# Antibody variants against a loop-centred site on holo-[acyl-carrier-protein] synthase

A surface that mixes charged side chains, exposed backbone and hydrophobic residues poses a chemical problem: a binder must displace water while compensating the polar groups it covers. Such a site on holo-[acyl-carrier-protein] synthase from Bacilli was the target for an antibody Fv. All structures and binding outcomes were computed rather than measured.

Target sequence: MISGIGIDIVELDRIKRISEQQEKFIDRILTETEKLEYKKLSDKRKTEFLAGRFAAKEAFAKAAGTGIGHELSFLDIEIATDAKGKPYIVKPFRGGVHLSISHSRDFAVAQVVIEEQK

Starting Fv, numbered sequentially along each chain: VH: EVQLVQSGAEVKKPGASVKVSCKASGYVFRADSTHWVRQAPGQGLEWIGGILPILGLIKYRQKFQGRVTMTADTSTSTVYMELSSLRSEDTAVYYCARSGRRPRGDGYVYYVAVWGQGTLVTVSS VL: DVQVTQSPSSLSASVGDRVTITCRSSQSVTDDDGDEGLSWYLHKPGKAPQLLIYEASRRASGVPDRFSGSGSGTDFTLTISSLQPEDFATYYCMQIVHKEKTFGQGTKVEIK

The two are predicted to dock like this:
Amino acid sequence: MISGIGIDIVELDRIKRISEQQEKFIDRILTETEKLEYKKLSDKRKTEFLAGRFAAKEAFAKAAGTGIGHELSFLDIEIATDAKGKPYIVKPFRGGVHLSISHSRDFAVAQVVIEEQK
Amino acid sequence: EVQLVQSGAEVKKPGASVKVSCKASGYVFRADSTHWVRQAPGQGLEWIGGILPILGLIKYRQKFQGRVTMTADTSTSTVYMELSSLRSEDTAVYYCARSGRRPRGDGYVYYVAVWGQGTLVTVSS
Amino acid sequence: DVQVTQSPSSLSASVGDRVTITCRSSQSVTDDDGDEGLSWYLHKPGKAPQLLIYEASRRASGVPDRFSGSGSGTDFTLTISSLQPEDFATYYCMQIVHKEKTFGQGTKVEIK
């Protein structure tokens, strides 16, 4: 049974501008584990990765009903990639959480579905 | 309107554990967190930790890490705080408090809003 | 760890007086969205604490307009414009921006 759904869309240009203007932006969005993956990417793929993770974490927070803020920060949410390259949420909990991320030239979009926890 | 009702006063010996309950009545937003705060005699308010039950997200003040456990039963709208290895300085009134929220854009700003009546825990030999 | 210091620790006042209490944090309590994560509480012995002000300056529902809050970043003020008999209590500020939430040490407002 579904307990929550969230979706978020973000412009890649917006993420690029913020990341260039704010030195600590990446540190506020990505966990240490996620930064290790991020650092290996080309500049174009870095923007796509960051935008995708931003959208995914926003979508998760919407699905949870909290939004991003003092109760649930970007760093409380961690996304990993499985052996086939599919992203999934590892933190704050893994079971019953479904994530999909898609990109176009100009946008990243993410959707999260949270099943009833029990 | 939410009201928080806590379990009754307890007297414990040093080395024991205490588990205090906090039951919400009225409407409870599923994403609201619960905080635990104590006040020892003659002292100010001290934050112990907080739990966001829907996500299983728990944060403890470092001072209490290893001695405190917070759990929730969402089916009964009840949150629990257990403090182990009790000492005389743990004598205090223990409060639970629930977050409130204000809409802002597509999200919310949270603040500690509603408090329970308090539970006196006395640790004496 | 974020330290929050209130001043004064206590004061004596008469009904009708203007009372000002300050709260200073060792680190900014302005969040990434520009909102202040600073609240004020009234606490009387044997009673639950009562929220007065949140987000530095927003009065909670049912709180009389004689209570006002101001400030940003690290420096905050609670003002009671005309002290009433029910206002003799201990007042606490609390920050919620950082992982460990912290209270000021309290300010006891006593009848002169």
């Amino acid at each position: 049974m579904i307990s929550g759904i969230g979706i978020d869309i973000v412009e890649l240009d917006r993420i690029k501008r913020i990341s260039e203007q704010q030195e600590k932006f990446i540190d506020r969005i990505l966990t240490e584990t996620e930064k290790l993956e991020y650092k290996k990417l080309s500049d174009k793929r870095k923007t796509e990765f960051l935008a995708g993770r931003f959208a995914a974490k926003e979508a998760f927070a919407k699905a949870a009903g909290t939004g991003i803020g003092h109760e649930l920060s970007f760093l409380d949410i961690e996304i990993a990639t499985d052996a086939k390259g599919k992203p999934y949420i590892v933190k704050p909990f893994r079971g019953g959480v479904h994530l999909s991320i898609s990109h176009s030239r100009d946008f990243a979009v993410a959707q999260v579905v949270i099943e009833e926890q029990k | 309107e939410v009201q928080l009702v806590q379990s009754g006063a307890e007297v414990k010996k040093p080395g024991a554990s205490v588990k205090v309950s906090c039951k919400a009545s009225g409407y409870v937003f599923r994403a609201d967190s619960t905080h635990w705060v104590r006040q020892a005699p003659g002292q100010g308010l001290e934050w112990i930790g907080g739990i966001l039950p829907i996500l299983g997200l728990i944060k403890y003040r470092q001072k209490f890490q290893g001695r405190v456990t917070m759990t929730a039963d969402t089916s009964t709208s009840t949150v629990y705080m257990e403090l182990s290895s009790l000492r005389s300085e743990d004598t205090a009134v223990y409060y639970c408090a629930r977050s409130g929220r204000r809409p802002r854009g597509d999200g919310y700003v949270y603040y500690v809003a509603v408090w329970g009546q308090g539970t006196l825990v006395t640790v004496s030999s | 760890d974020v330290q929050v210091t209130q001043s004064p620790s206590s004061l004596s006042a008469s009904v009708g007086d203007r009372v000002t209490i300050t709260c200073r944090s060792s680190q900014s309590v302005t969040d990434d969205d520009g909102d202040e994560g600073l609240s004020w509480y009234l606490h009387k012995p044997g009673k639950a604490p009562q929220l007065l002000i949140y987000e530095a300056s927003r009065r909670a529902s049912g709180v009389p307009d004689r209570f006002s809050g101001s400030g940003s970043g690290t420096d905050f003020t609670l003002t009671i414009s005309s002290l009433q008999p029910e206002d003799f209590a201990t007042y606490y500020c609390m920050q919620i921006v950082h992982k460990e939430k912290t209270f000021g040490q309290g300010t006891k407002v006593e009848i002169k």

Each mutant was built on and compared with the best design so far, called the reference. Edits were carried forward only where stated.

## The target loop and adjoining hydrophobic patch

Heavy-chain S33R replaced a serine that hydrogen-bonded to target E71. Carrying this edit, the binder was predicted to attach less firmly. No reliable pose emerged, but arginine may have been too large for the site despite its complementary charge.

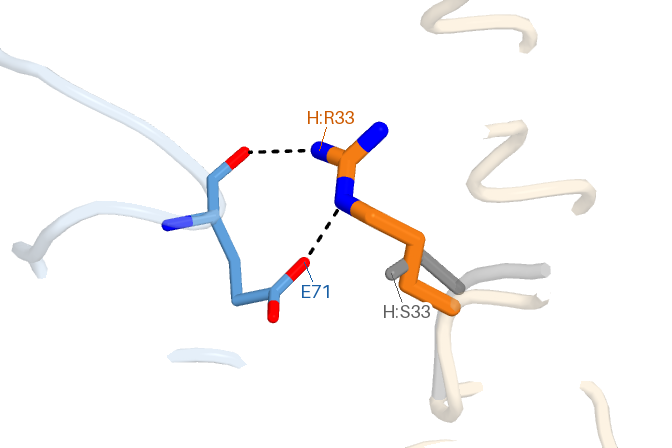
Heavy-chain S33R is shown near target E71, with the old side chain gray, the new one orange and the target blue. Throughout, dashed lines are the polar contacts of just the one model drawn; a bond that most other predictions lack is treated as absent in the text.

Light-chain V97D altered a valine that rested against target H70. Against the reference, it likely tied on predicted binding. Aspartate kept the packing and added a hydrogen bond to that histidine, perhaps only repaying the cost of desolvating a carboxylate.

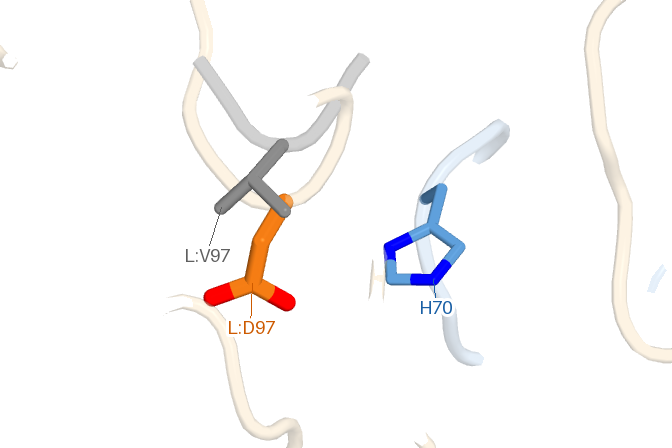
Light-chain V97D is shown beside target H70.

Heavy-chain A31S added a hydroxyl to an alanine lying against target G65. The modelled binder ended up binding about as well as before. Serine touched target G65 and T66, and heavy-chain R101 gained a hydrogen bond to the target G65 backbone, yet these additions brought no evident benefit.

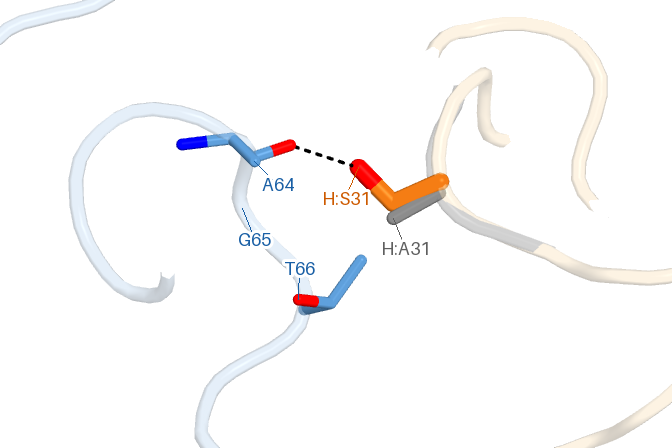
Heavy-chain A31S is shown with target A64, G65 and T66.

Heavy-chain I54L and L55D were combined in CDR-H2, where the isoleucine grazed target A64 and F93 and the leucine nestled among target F60, A64, L72 and F93. With both edits, the binder was expected to attach less firmly. Its pose was uncertain. A charge in this hydrophobic patch was plausibly costly, although L55D was never tested alone.

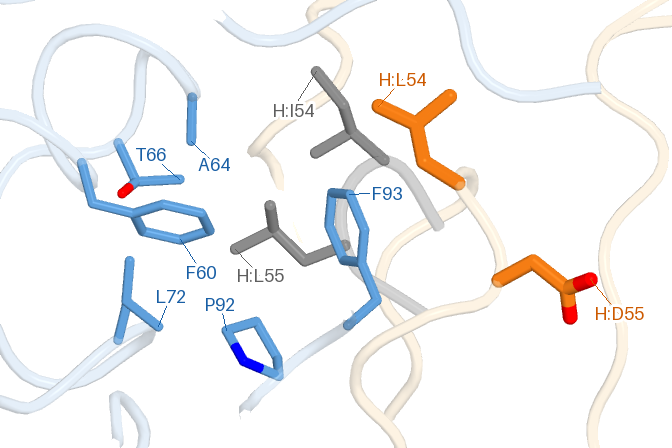
Heavy-chain I54L and L55D are overlaid on the reference pose with target F60, A64, T66, L72, P92 and F93.

Heavy-chain I54L alone changed only the residue that grazed target A64 and F93. Against the reference, it likely lost on predicted binding. The mutant could not be placed reliably, and such faint contacts did not explain the loss. Isoleucine's β-branch may have supported the shape of CDR-H2.

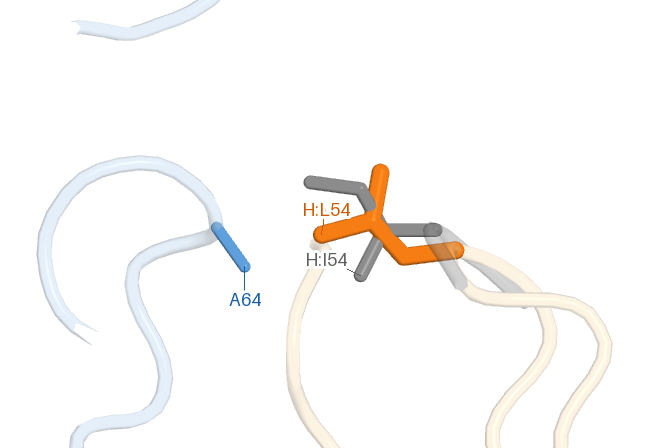
Heavy-chain I54L is shown near target A64.

Heavy-chain R30T, at a residue that brushed target S3, was paired with light-chain E36D, at one lacking persistent target contact. For this pair, computed binding ended up about as before. The geometry was unresolved, but the tie suggested that neither original side chain was essential in this reference.

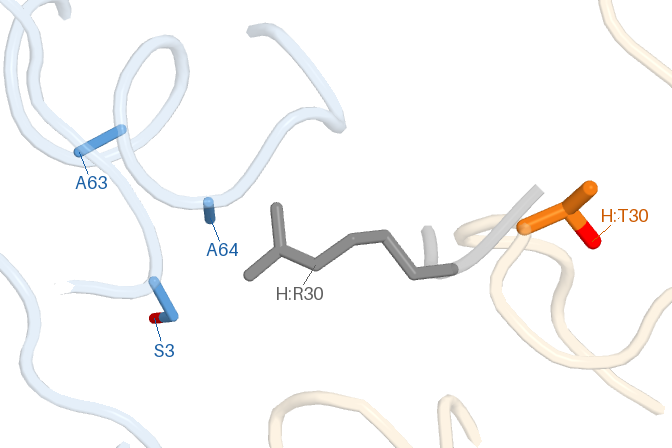
Heavy-chain R30T is shown with target S3, A63 and A64.

## Target E71 and the charged rim

Heavy-chain S33L put a hydrocarbon side chain in place of the serine bonded to target E71. Carrying it, the binder was predicted to hold less firmly. No dependable structure resulted. Together with the arginine mutant, this suggested that the position needed a small hydrogen-bond donor.

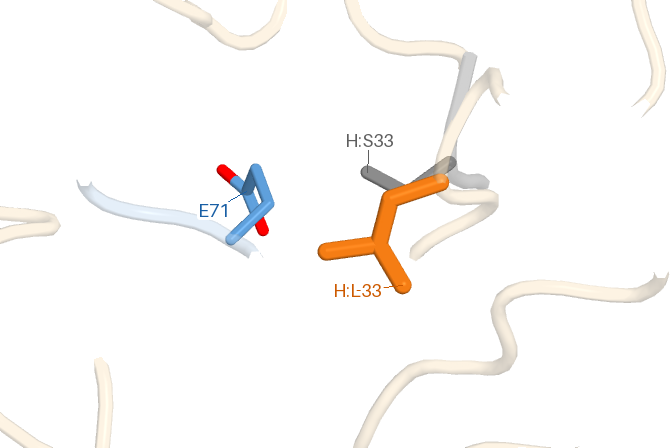
Heavy-chain S33L is shown beside target E71.

Heavy-chain S99T added a methyl group to a CDR-H3 serine that also hydrogen-bonded to target E71. Against the reference, it likely won on predicted binding, and it was carried forward. Threonine itself only skimmed the glutamate. However, heavy-chain H35 now hydrogen-bonded to target E71, and light-chain K101 to the backbone of target H70. The benefit thus appeared indirect, with the branched residue perhaps settling its neighbours around the target loop.

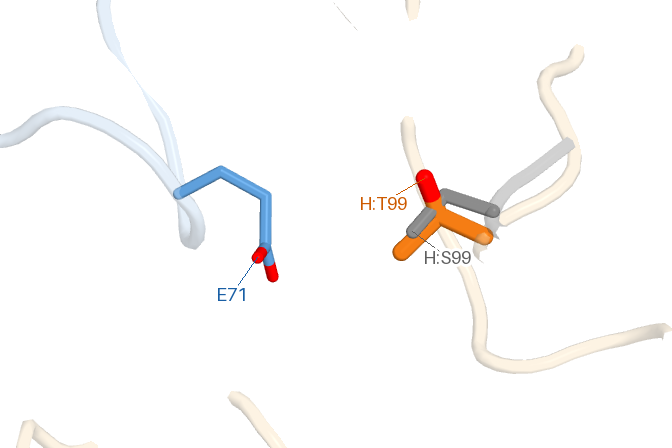
Heavy-chain S99T is shown with target E71.

Light-chain D32S removed the carboxylate that formed a salt bridge with target R28. In the prediction, the binder ended up binding about equally well. Serine made only glancing contact with target F74, so the ion pair may have contributed little, as is common when water competes for both charges.

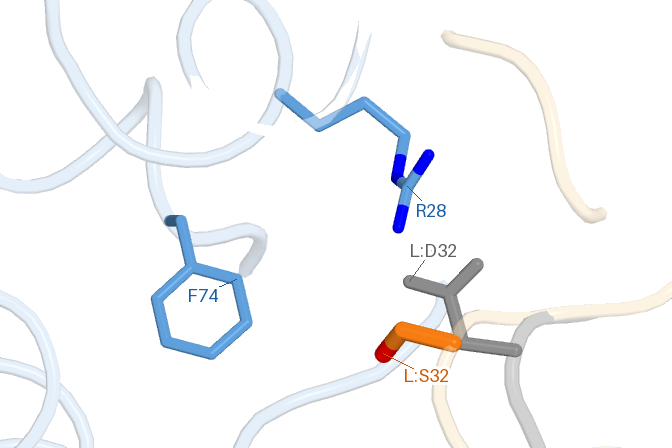
Light-chain D32S is shown with target R28 and F74.

Heavy-chain S33K and light-chain K101H replaced, respectively, the serine that bonded to and packed against target E71 and the lysine bonded to the target H70 backbone. Carrying both, the binder was predicted to attach far less firmly. No trustworthy pose was obtained. Crowding at the glutamate and histidine's shorter reach could each have contributed.

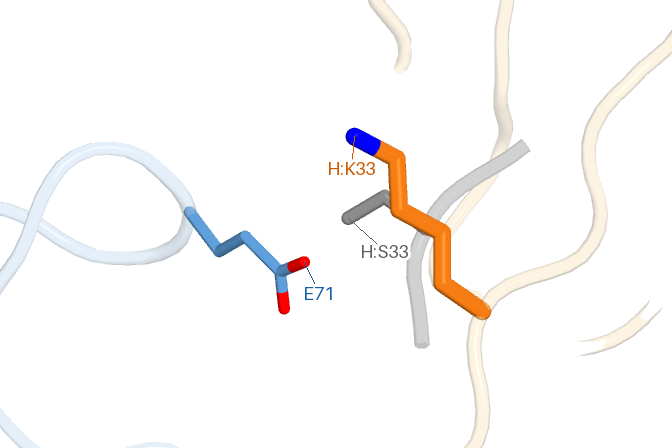
Heavy-chain S33K is shown near target E71.

Heavy-chain K59R and Y110T changed a lysine salt-bridged to target D76 and a tyrosine lying against target T66 and E71. Against the reference, the pair likely tied on computed binding. Arginine kept the bridge and bonded to the target E71 backbone, while threonine retained only the glutamate contact. Heavy-chain A31 packed against target G65, and heavy-chain L57 exchanged target L72 for P92. Gains and losses may have cancelled.

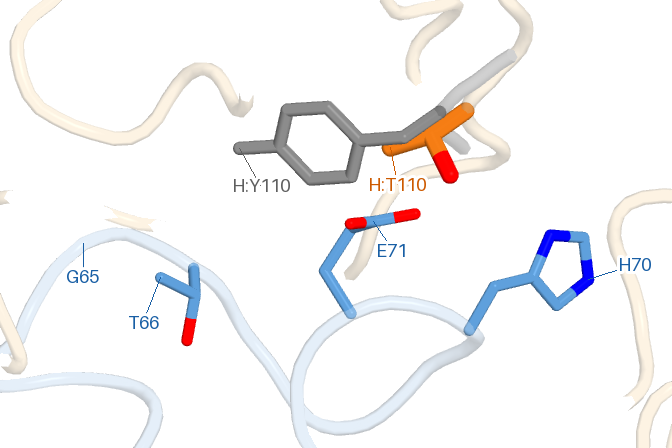
Heavy-chain Y110T is shown with target G65, T66, H70 and E71.

Heavy-chain D106Y, at an aspartate just reaching target K62, accompanied light-chain I96T, at an isoleucine against target H70. With these edits, modelled binding ended up much as before. Tyrosine packed against target K62 and bonded to its backbone, threonine traded packing for a hydrogen bond to target H70, and heavy-chain R104 bonded to the target I68 backbone. The new bonds may merely have replaced bonds to water.

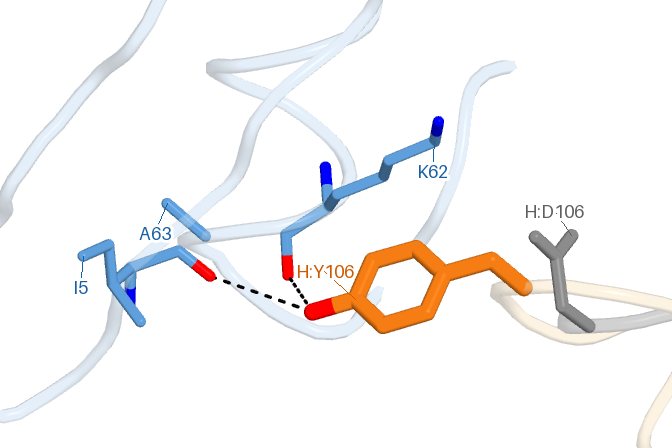
Heavy-chain D106Y is shown with target I5, K62 and A63.

Heavy-chain S33R recurred, now alongside heavy-chain T99, where the serine both bonded to and packed against target E71. Carrying it, the binder was expected to attach far less firmly. The pose was again undetermined, but the larger penalty suggested that the rearranged surroundings of the glutamate tolerated bulk even less.

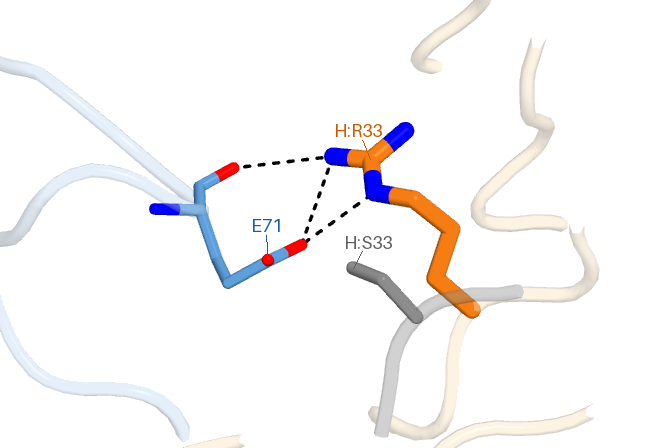
Heavy-chain S33R is shown beside target E71.

## The CDR3 loops and flanking heavy-chain contacts

Heavy-chain Y110F removed the hydroxyl from the ring resting on target T66 and E71. Against the reference, it likely won on predicted binding and was retained. Phenylalanine kept both contacts, and its backbone hydrogen-bonded to target H70. The tyrosine had bonded to the target T66 backbone in the starting design but no longer did so in the reference, so the edit may have spared an unpaired hydroxyl from burial.

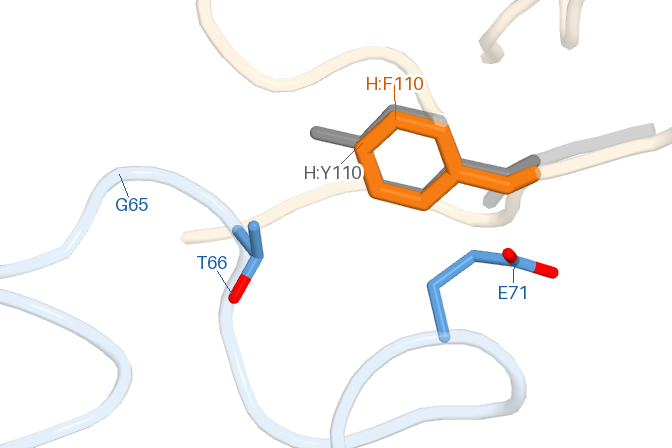
Heavy-chain Y110F is shown with target G65, T66 and E71.

Heavy-chain I58T, at a position without lasting target contact, was combined with light-chain K101R, at the lysine bonded to the target H70 backbone. The modelled binder ended up binding far better, and both edits entered the reference. Arginine preserved the backbone bond and added a salt bridge to target E71, while threonine still made no regular contact.

Elsewhere, heavy-chain R30 bonded to target S3, heavy-chain A31 and L52 packed against target G65 and T66 respectively, and heavy-chain L57 lost contact with target L72. A guanidinium group engaging two adjacent target residues was the most direct explanation, although neither edit was isolated.

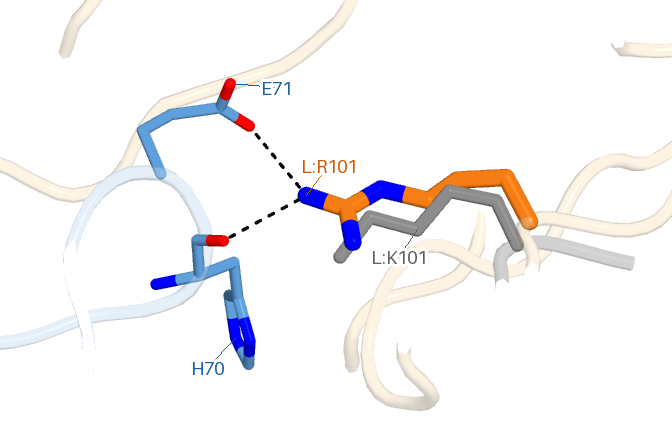
Light-chain K101R is shown with target H70 and E71.

Heavy-chain D106A and Y108I both altered CDR-H3. The aspartate by now packed against and salt-bridged to target K62, while the tyrosine lay against target T66 and shared a backbone-to-backbone hydrogen bond with it. Carrying both edits, the binder was predicted to attach less firmly. Alanine had no stable contact, and isoleucine only brushed target G65 and T66. Losing either set of interactions could have been responsible.

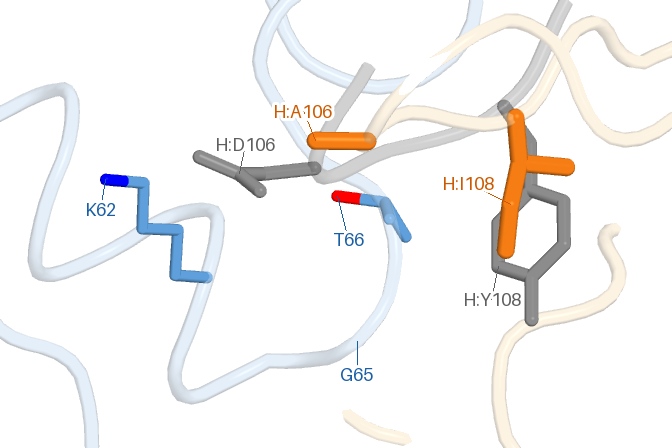
Heavy-chain D106A and Y108I are shown with target K62, G65 and T66.

Heavy-chain R30N and K59N replaced an arginine bonded to the side chain and backbone of target S3, and a lysine that bridged to target D76 and bonded to the target H70 backbone. Against the reference, the pair likely lost on computed binding. Neither asparagine maintained contact with the target, presumably because both were too short, although their separate effects were unknown.

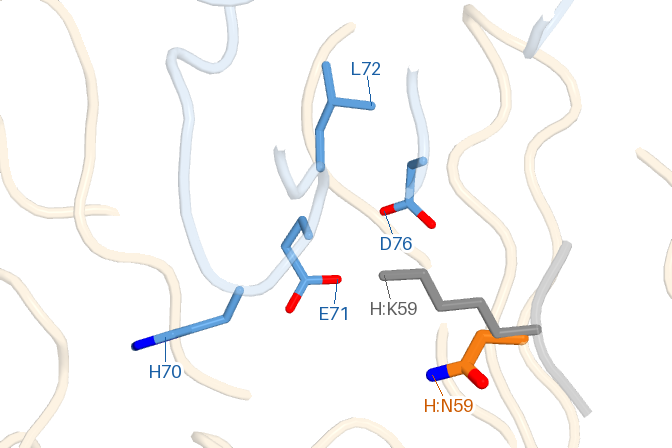
Heavy-chain K59N is shown with target H70, E71, L72 and D76.

## The whole interface

The best design carried heavy-chain I58T, S99T and Y110F with light-chain K101R. It was predicted to bind far better than the starting Fv, with a confidently modelled interface.

Final Fv: VH: EVQLVQSGAEVKKPGASVKVSCKASGYVFRADSTHWVRQAPGQGLEWIGGILPILGLTKYRQKFQGRVTMTADTSTSTVYMELSSLRSEDTAVYYCARTGRRPRGDGYVFYVAVWGQGTLVTVSS VL: DVQVTQSPSSLSASVGDRVTITCRSSQSVTDDDGDEGLSWYLHKPGKAPQLLIYEASRRASGVPDRFSGSGSGTDFTLTISSLQPEDFATYYCMQIVHKERTFGQGTKVEIK

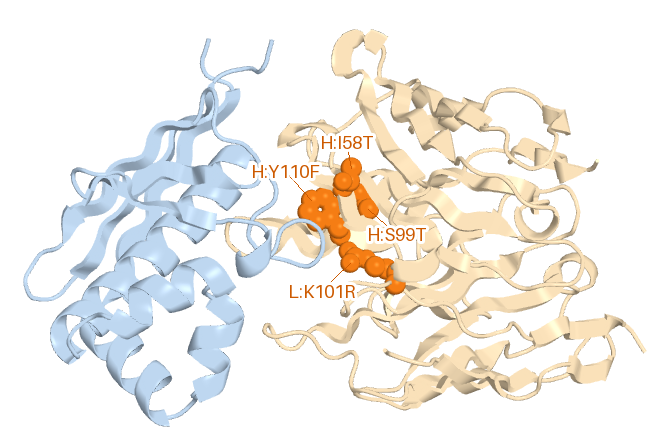
The final complex is shown with the target pale blue, the binder pale orange and side chains differing from the start as orange spheres.

The predictions favored a closely fitted set of hydrogen-bond donors around target E71: small heavy-chain S33, heavy-chain H35, and light-chain R101, which also reached the target H70 backbone. Nearby, they preferred threonine to serine at heavy-chain 99 and phenylalanine to tyrosine at heavy-chain 110.

Around this centre, the favored design kept β-branched heavy-chain I54 and placed heavy-chain L55 in the hydrophobic patch. Evidence from paired edits supported an acid at heavy-chain 106 for target K62, tyrosine at heavy-chain 108 for target T66, and long basic residues at heavy-chain 30 and 59 for target S3 and D76. Light-chain 32, 96 and 97 tolerated the substitutions tried.

The predictions disfavored bulk at heavy-chain 33, even when positively charged, and leucine at heavy-chain 54. Less certainly, they argued against charge in the hydrophobic patch and against shortening the heavy-chain rim contacts. Extra hydrogen bonds alone were often not enough to improve predicted binding.